The starting design is an antibody Fv modelled against a NifB/NifX family molybdenum-iron cluster-binding protein from Methanomicrobiaceae. Its heavy-chain loops lie along an exposed stretch of the target's β-strands, with the light chain alongside.

Target sequence: MKIAVAKDENIVAEHFGHCHQYALFTVENNQIIEEKLLDAPEHAPGVIPKFLSENGANVVLAGGMGQGAISLFNEMGITVYLGVCGTIEEAIQKYIDGSLVSGQNVCDH

Starting design: VH: EVQLVQSGGGLVQPGRSLRLSCTASGFTFSDYIMSWVRQAPGKGLEWVGFIRTKLVRYTTEYAASVKGRFTISRDDSKSIAYLQMNSLKTEDTAVYYCTRDTNSKSYWGQGTLVTVSS VL: DVVMTQSPLSLPVTPGEPASISCRSSQSLVDKNGLTQLDWYLQKPGQSPQLLIYLASNRGSGVPDRFSGSGSGTDFTLKISRVEAEDVGVYYCMQDLDLSSITFGPGTKVDIK

Computed backbone of the complex, before any changes:
Amino acid sequence: MKIAVAKDENIVAEHFGHCHQYALFTVENNQIIEEKLLDAPEHAPGVIPKFLSENGANVVLAGGMGQGAISLFNEMGITVYLGVCGTIEEAIQKYIDGSLVSGQNVCDH
Amino acid sequence: EVQLVQSGGGLVQPGRSLRLSCTASGFTFSDYIMSWVRQAPGKGLEWVGFIRTKLVRYTTEYAASVKGRFTISRDDSKSIAYLQMNSLKTEDTAVYYCTRDTNSKSYWGQGTLVTVSS
Amino acid sequence: DVVMTQSPLSLPVTPGEPASISCRSSQSLVDKNGLTQLDWYLQKPGQSPQLLIYLASNRGSGVPDRFSGSGSGTDFTLKISRVEAEDVGVYYCMQDLDLSSITFGPGTKVDIK
Repeated sequence: MKIAVAKDENIVAEHFGHCHQYALFTVENNQIIEEKLLDAPEHAPGVIPKFLSENGANVVLAGGMGQGAISLFNEMGITVYLGVCGTIEEAIQKYIDGSLVSGQNVCDH
Repeated sequence: EVQLVQSGGGLVQPGRSLRLSCTASGFTFSDYIMSWVRQAPGKGLEWVGFIRTKLVRYTTEYAASVKGRFTISRDDSKSIAYLQMNSLKTEDTAVYYCTRDTNSKSYWGQGTLVTVSS
Repeated sequence: DVVMTQSPLSLPVTPGEPASISCRSSQSLVDKNGLTQLDWYLQKPGQSPQLLIYLASNRGSGVPDRFSGSGSGTDFTLKISRVEAEDVGVYYCMQDLDLSSITFGPGTKVDIK
């Protein structure tokens, strides 16, 4: 399973479409077995959801995102968690242990 | 700007050891897998190994040709990747590159020549 | 280990003409997620290698659109729609199928004839 986290340095990016990178984690047997950094392509309508799908993302974690992107992820069968705050390490660990809750569509630090 | 500056290398006799260093700047070193690739004179590229990030517990992988003889390590606080080469053979003679990859661009160090000869 | 082969090993080209390089793997490079773990690199004379194509068909950042990659499974092709003088060098395919080993092809040397 591959989990993409919208990245702003070491924290989860507040806006899915404003970040320059995504951290792509491969998780097997509740353990991180790989981490890749993906540089975001040029931002345009529908580009980022397609990009993350092409890189194998099954799940996306972000603070917030636009309804167009949410609809595209749903069409692709990609699960979205919103309102995700804190460090990327904390977010991915919460996802793995099952404690991550999708919140409102804006992260308040 | 992203830079990978390599040091170490030189002429050594078979059976001896050498350590190569790769000093990174211009990016958050601790976020990236660091790889080593070598190229024997007039030959193609051969992957040597890599070291993963802290979140993947710094796990390493090696090509069969060097496994058990070479060790990759990193010091995230200094932004340095290391290649420790033990029990060197003449077949290890090559230019050694450290690399940092993403989907958009691969950054390579300038290369370090290691010559293993009697 | 996955064995990678390339054809041809030497490719003389005329500027302005198309060129095509084949890469073959000893086993499928399609991973558990359906991704094709095949990259292409170019090493220009006297330079370090540079990424051209990742995941069989995606151009790396700043790579001109005259370069395209295709294929799946075990057979892959790099195409240059119109060769330019700056495209000379050695082209390598590379596999990263299982997250634990990497293999380069032997390289295809592209020269102006």

Binder residues carry the prefix H: or L: for the heavy or light chain, and unprefixed residues are the target's. Numbering runs sequentially along each chain. CDR-H2 meets the stretch from Gln31 to Glu35, CDR-H3 continues to Asp39, and CDR-H1 reaches Lys7 and Gln21. All structures and binding changes here are computer predictions, with nothing measured in the lab. Each design is built on and compared with the working design, the best one so far.

The first design combines H:Val56Arg in CDR-H2 with H:Asn103Gln in CDR-H3. The valine rests against Ile32 through Glu35, while the asparagine touches Leu38 and hydrogen-bonds to the backbone of Asp39. The result is a far poorer predicted binder, with no reliable placement on the target. Both new side chains are longer and may not fit so close to the strand, though either could be responsible.

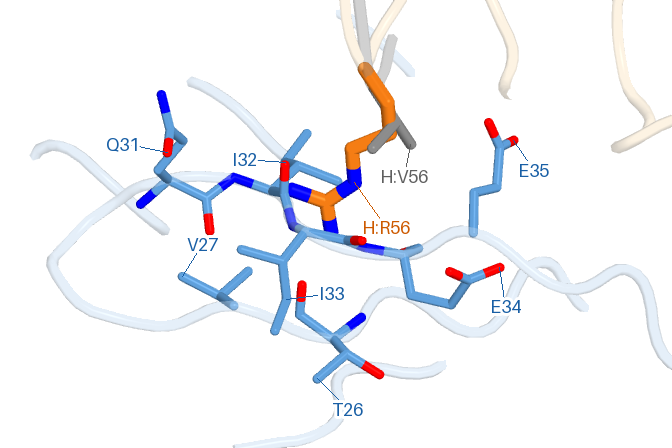
H:Val56Arg, overlaid on the earlier pose near Gln31 to Glu35, with the old side chain gray, the new one orange and target residues blue. The close-ups each come from a single predicted structure, whose polar contacts are dashed; a bond that most other predictions lack is treated as absent in the text.

Next comes L:Leu55Ser in CDR-L2, where the leucine only grazes Glu54 and Asn55 on a target helix. This is a better predicted binder and becomes the working design. The serine makes no lasting contact, and L:Leu35 loosens against Asn55. The contacts do not explain the gain, although a small polar residue may suit this exposed edge.

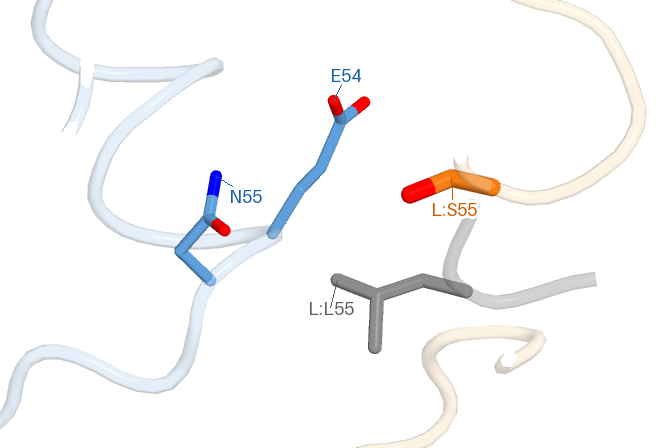
L:Leu55Ser beside Glu54 and Asn55.

Two CDR-H2 swaps follow, H:Leu55Tyr and H:Arg57Asn. The leucine sits against Phe25 and Glu89, and the arginine hydrogen-bonds to Gln31 and the Ile32 backbone. Together they give a much poorer predicted binder that cannot be placed with confidence. Tyrosine may be too bulky, or asparagine too short to reach the arginine's partners.

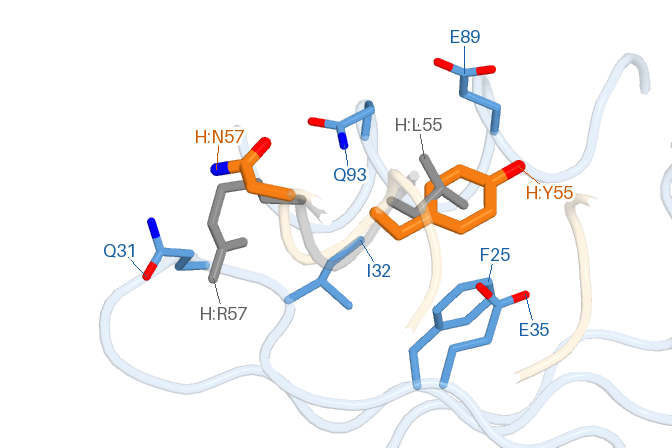
H:Leu55Tyr and H:Arg57Asn, overlaid on the earlier pose near Phe25, Gln31, Ile32 and Glu89.

H:Leu55Pro changes the same leucine at Phe25 and Glu89, now with L:Leu35Asp in CDR-L1, where the old residue brushes Glu54 and Asn55. This design is a far poorer predicted binder. Proline gives up the leucine's packing and only skims Ile32 and Glu35, while aspartate stays loosely near the helix. The lost packing is a plausible cause, but an acid near Glu54 could also contribute.

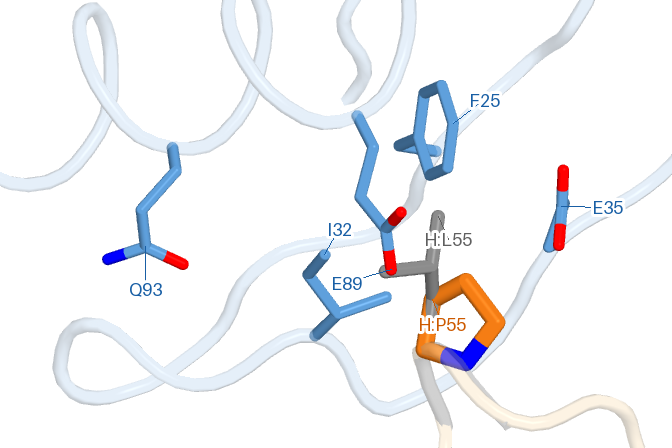
H:Leu55Pro among Phe25, Ile32, Glu35 and Glu89.

Another design pairs H:Leu55Ile, again at Phe25 and Glu89, with L:Gln37Glu, a CDR-L1 position that has no regular target partner. A better predicted binder results, and both swaps are carried forward. Isoleucine keeps the leucine's contacts and adds Ile32, the glutamate forms a salt bridge with Lys36, and H:Asn103 gains a backbone-to-backbone hydrogen bond with Leu37. Closer hydrophobic fit and charge pairing could both help; this comparison cannot divide the credit.

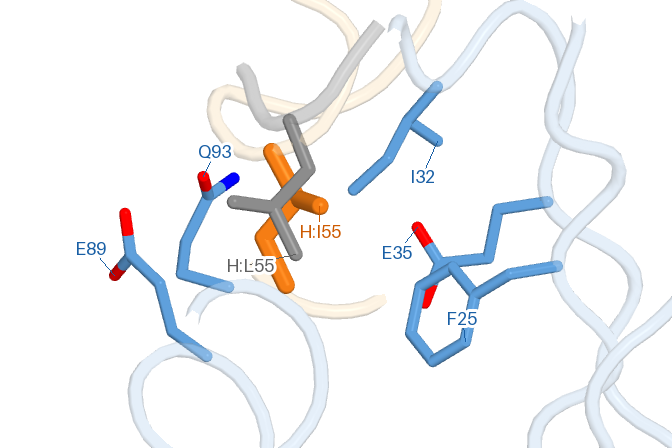
H:Leu55Ile among Phe25, Ile32 and Glu89.

L:Leu35Asn replaces the leucine that lightly touches Glu54 and Asn55. Predicted binding is about the same, so the working design stands. The asparagine hydrogen-bonds to the Glu54 backbone, but an exposed bond like this may do little more than replace one with water.

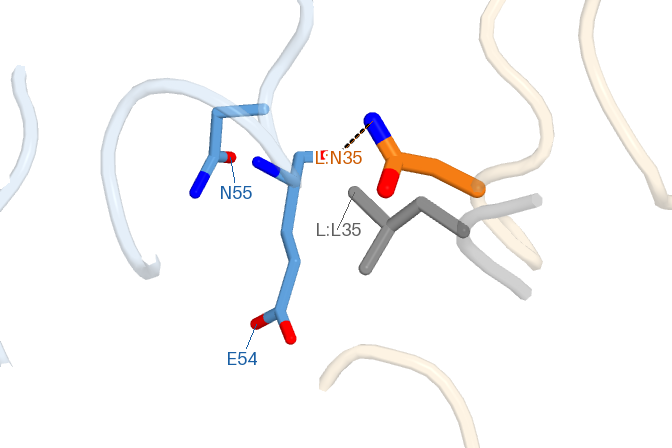
L:Leu35Asn next to Glu54 and Asn55.

H:Asn103Leu alters the residue that bonds to the backbones of Leu37 and Asp39 and lies against Leu38. It makes a much poorer predicted binder. Leucine keeps the Leu37 bond and the Leu38 contact and even reaches Phe51, but the Asp39 bond disappears. Extra hydrophobic contact apparently cannot make up for leaving that backbone group without its polar partner.

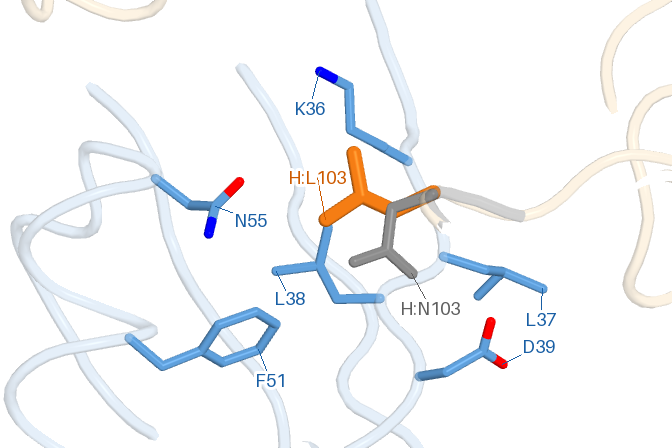
H:Asn103Leu with Leu37, Leu38, Asp39 and Phe51.

The next design carries H:Thr53Tyr and H:Ile55Leu. The threonine hydrogen-bonds to Glu35, and the isoleucine nestles against Phe25, Ile32 and Glu89. The pair is a far poorer predicted binder, with no dependable pose. Since leucine was accommodated in the starting design, suspicion falls mainly on the large tyrosine ring, though it is not tested alone.

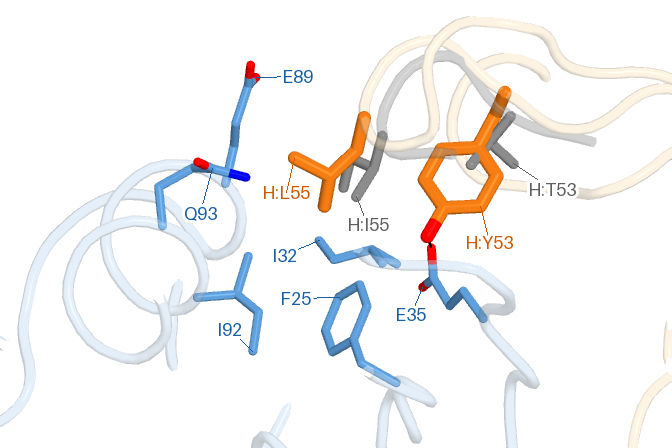
H:Ile55Leu and H:Thr53Tyr near Phe25, Ile32, Glu35 and Glu89.

In CDR-L1, L:Asn33Asp and L:Leu35Met replace an asparagine resting on Gly56 and the leucine at the fringe of Glu54 and Asn55. This is a poorer predicted binder. Aspartate gains a salt bridge with Lys2, methionine settles against Glu54 and Asn55, and H:Ile55 picks up Glu35, yet H:Asn103 loses its bond to Leu37. Gains at the rim may come at the expense of alignment along the central strand.

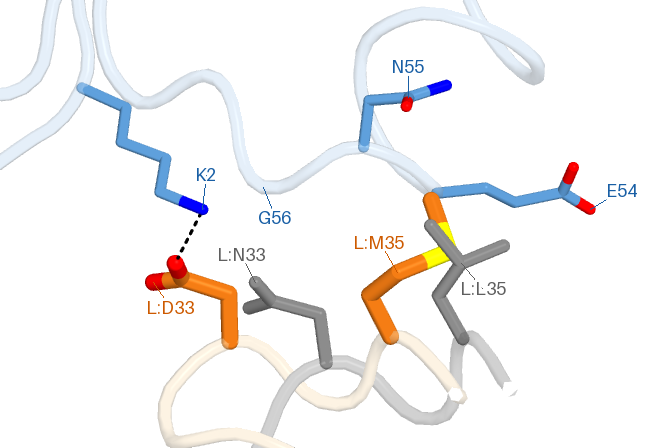
L:Asn33Asp and L:Leu35Met with Lys2, Glu54, Asn55 and Gly56.

H:Ser104Thr adds a methyl group to a CDR-H3 residue that hydrogen-bonds to Asp39. The design is neither a better nor a poorer predicted binder, and serine stays. Threonine makes the same bond, suggesting that the shared hydroxyl is what counts.

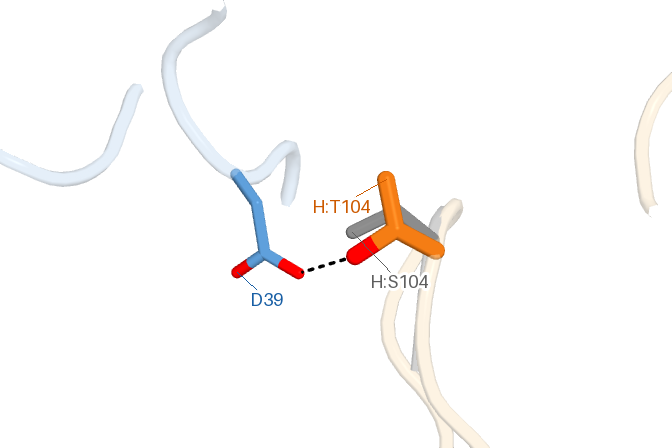
H:Ser104Thr beside Asp39.

H:Asp31Glu and H:Arg52Lys each preserve a charge. The CDR-H1 aspartate forms a salt bridge with Lys7 while sitting near the like-charged Glu9, and the CDR-H2 arginine lies against Glu34 and forms a salt bridge with it. The combination is a far poorer predicted binder. Glutamate retains Lys7, but lysine leaves Glu34 and only brushes Ile33, and H:Thr102 and H:Asn103 lose their holds on Leu37. Lysine is the likelier cause, lacking arginine's reach and flat charged tip, but the swaps are not separated.

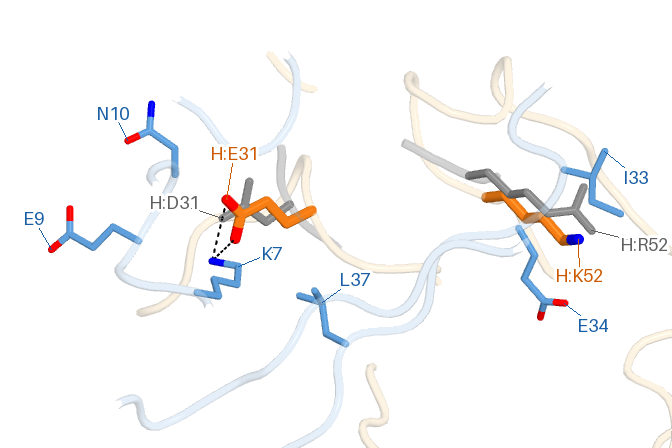
H:Asp31Glu and H:Arg52Lys near Lys7, Glu9, Ile33 and Glu34.

H:Arg57Tyr changes the arginine that lies along Gln31 and bonds to the Ile32 backbone. On its own, this swap yields a much poorer predicted binder. Tyrosine hardly reaches Ile32, both arginine contacts vanish, and CDR-H3 again slackens at Leu37. A long, flexible hydrogen-bond donor seems to anchor this end of the strand, which would also fit the earlier design with asparagine here.

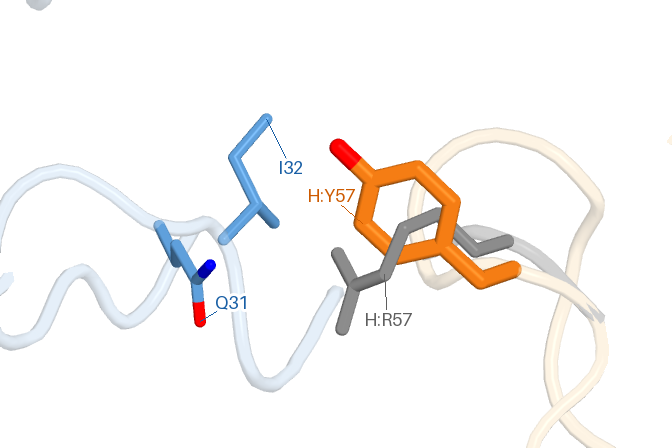
H:Arg57Tyr beside Gln31 and Ile32.

L:Ser101Arg lies in CDR-L3, where the serine has no persistent contact with the target. It is a better predicted binder and takes over as the working design. The arginine has no steady partner either, so direct contacts offer no explanation. Longer-range attraction to the acidic target, or an effect on loop shape, is possible.

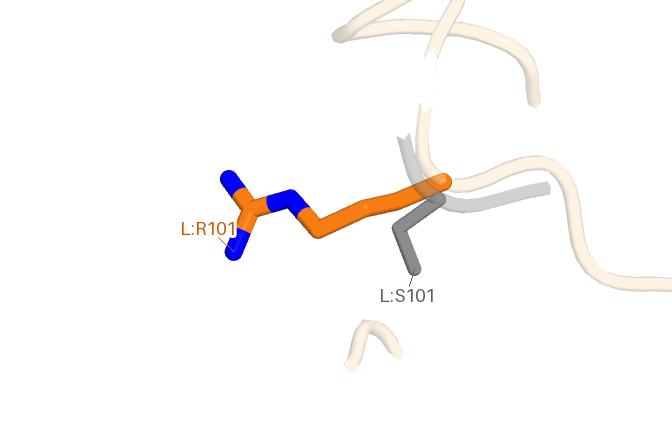
L:Ser101Arg, with no target residue close enough to be drawn.

H:Asn103Asp puts an acid in place of the amide that meets Leu37, Leu38 and the Asp39 backbone. The outcome is a poorer predicted binder. Those contacts persist, but the new negative charge sits close to Asp39, and H:Ile33 and H:Thr53 lose contacts with Glu35. Repulsion probably makes aspartate less suitable than a neutral polar residue of the same size.

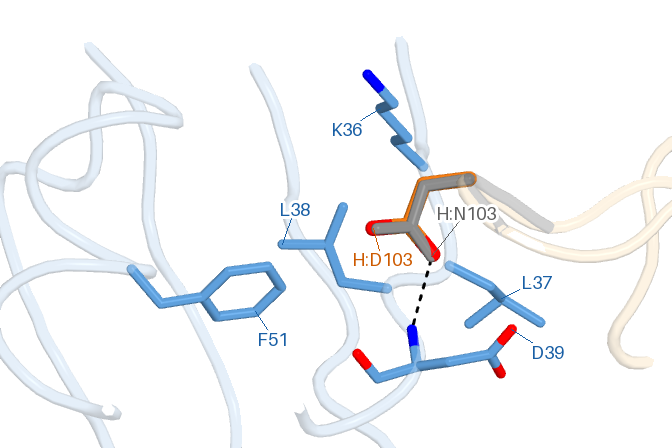
H:Asn103Asp with Leu37, Leu38 and Asp39.

L:Leu99Gln changes a CDR-L3 leucine that leans on Glu34. As a predicted binder it is roughly level with the working design, and it is not kept. Glutamine still touches Glu34 and adds a hydrogen bond to the Glu35 backbone, while H:Arg52 loses its salt bridge with Glu34. The gain and loss may cancel.

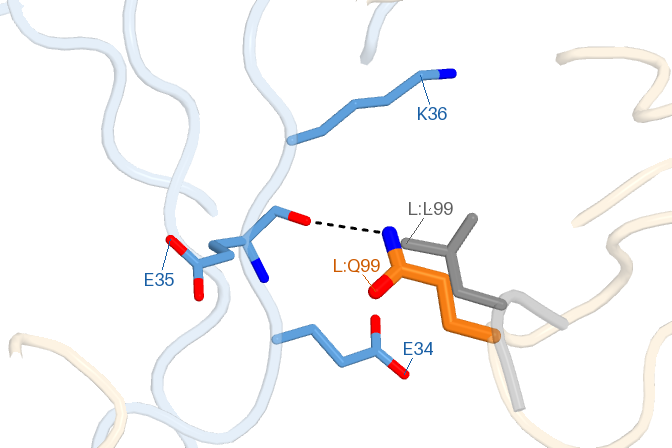
L:Leu99Gln near Glu34, Glu35 and Lys36.

H:Ile55Leu, this time alone, restores the original residue against Phe25 and Glu89. It gives a poorer predicted binder. Leucine touches the same partners, and H:Arg52 and H:Val56 gain packing on Glu34, but H:Ile33 and H:Thr53 lose contacts with Glu35 and H:Asp31 loosens against Lys7. This isolates a preference for isoleucine, whose branch near the backbone may seat the loop better.

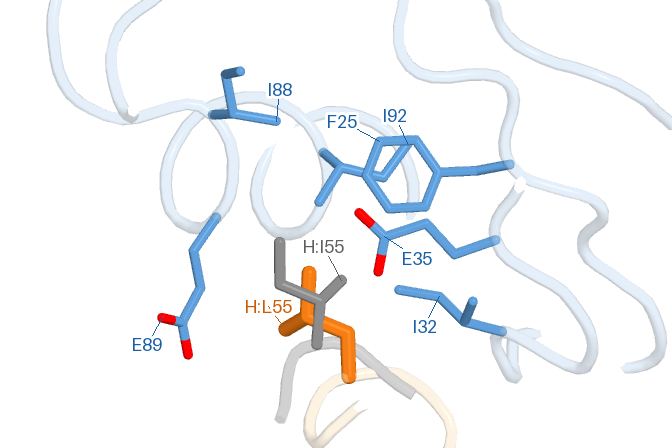
H:Ile55Leu among Phe25, Ile32, Glu35 and Glu89.

H:Asn103Asp, at the contact with Leu37 through Asp39, is then combined with L:Glu37Trp, which replaces the salt-bridge partner of Lys36. This design is a far poorer predicted binder. The aspartate behaves as before, while tryptophan makes only glancing contact with Lys36. The drop exceeds that from aspartate alone, so the light-chain swap appears to add a cost, through lost charge pairing, added bulk or both.

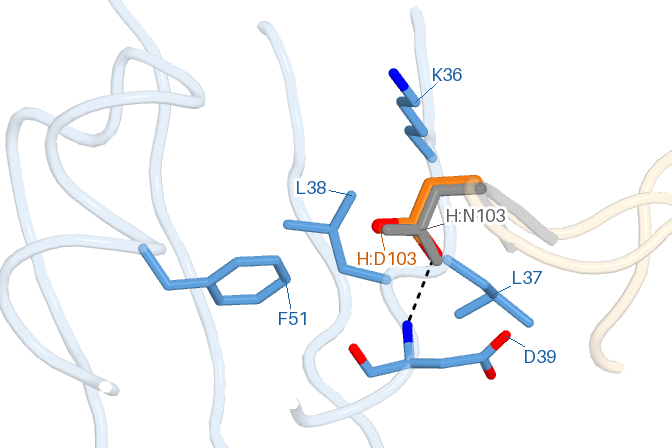
H:Asn103Asp near Lys36, Leu37, Leu38 and Asp39.

The best design overall carries H:Leu55Ile, L:Gln37Glu, L:Leu55Ser and L:Ser101Arg. It is a far better predicted binder than the start, and its interface is modelled with confidence.

Final design: VH: EVQLVQSGGGLVQPGRSLRLSCTASGFTFSDYIMSWVRQAPGKGLEWVGFIRTKIVRYTTEYAASVKGRFTISRDDSKSIAYLQMNSLKTEDTAVYYCTRDTNSKSYWGQGTLVTVSS VL: DVVMTQSPLSLPVTPGEPASISCRSSQSLVDKNGLTELDWYLQKPGQSPQLLIYSASNRGSGVPDRFSGSGSGTDFTLKISRVEAEDVGVYYCMQDLDLSRITFGPGTKVDIK

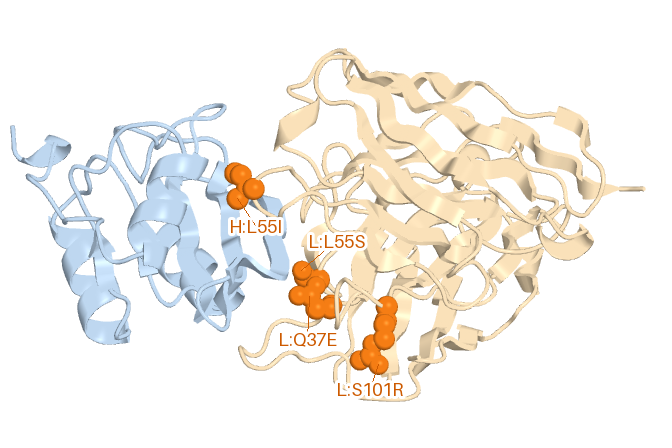
The final complex, with the target pale blue, the binder pale orange and side chains that differ from the start as orange spheres.

On this target, the predictions favor a binder that follows the strand from Gln31 to Asp39 and satisfies its backbone as well as its side chains. At one end they favor H:Arg57 bonding to the Ile32 backbone, with H:Ile55 against Phe25 and Glu89. At the other they favor the small, neutral, polar H:Asn103, with a hydroxyl at H:104 for Asp39. An acid at L:37 suits Lys36. The best models also keep H:Arg52 at Glu34, compact H:Thr53 and H:Val56 against the strand, and H:Asp31 at Lys7, although these are only changed in pairs. Away from the center, L:Ser55 and L:Arg101 are favored for reasons the contacts leave open.

The predictions disfavor a hydrophobic or acidic residue at H:103, tyrosine at H:57 and tryptophan at L:37, and they suggest caution with bulky residues or proline in CDR-H2. New bonds at the rim bring no predicted gain by themselves, and they are best judged by whether the contacts along the central strand survive.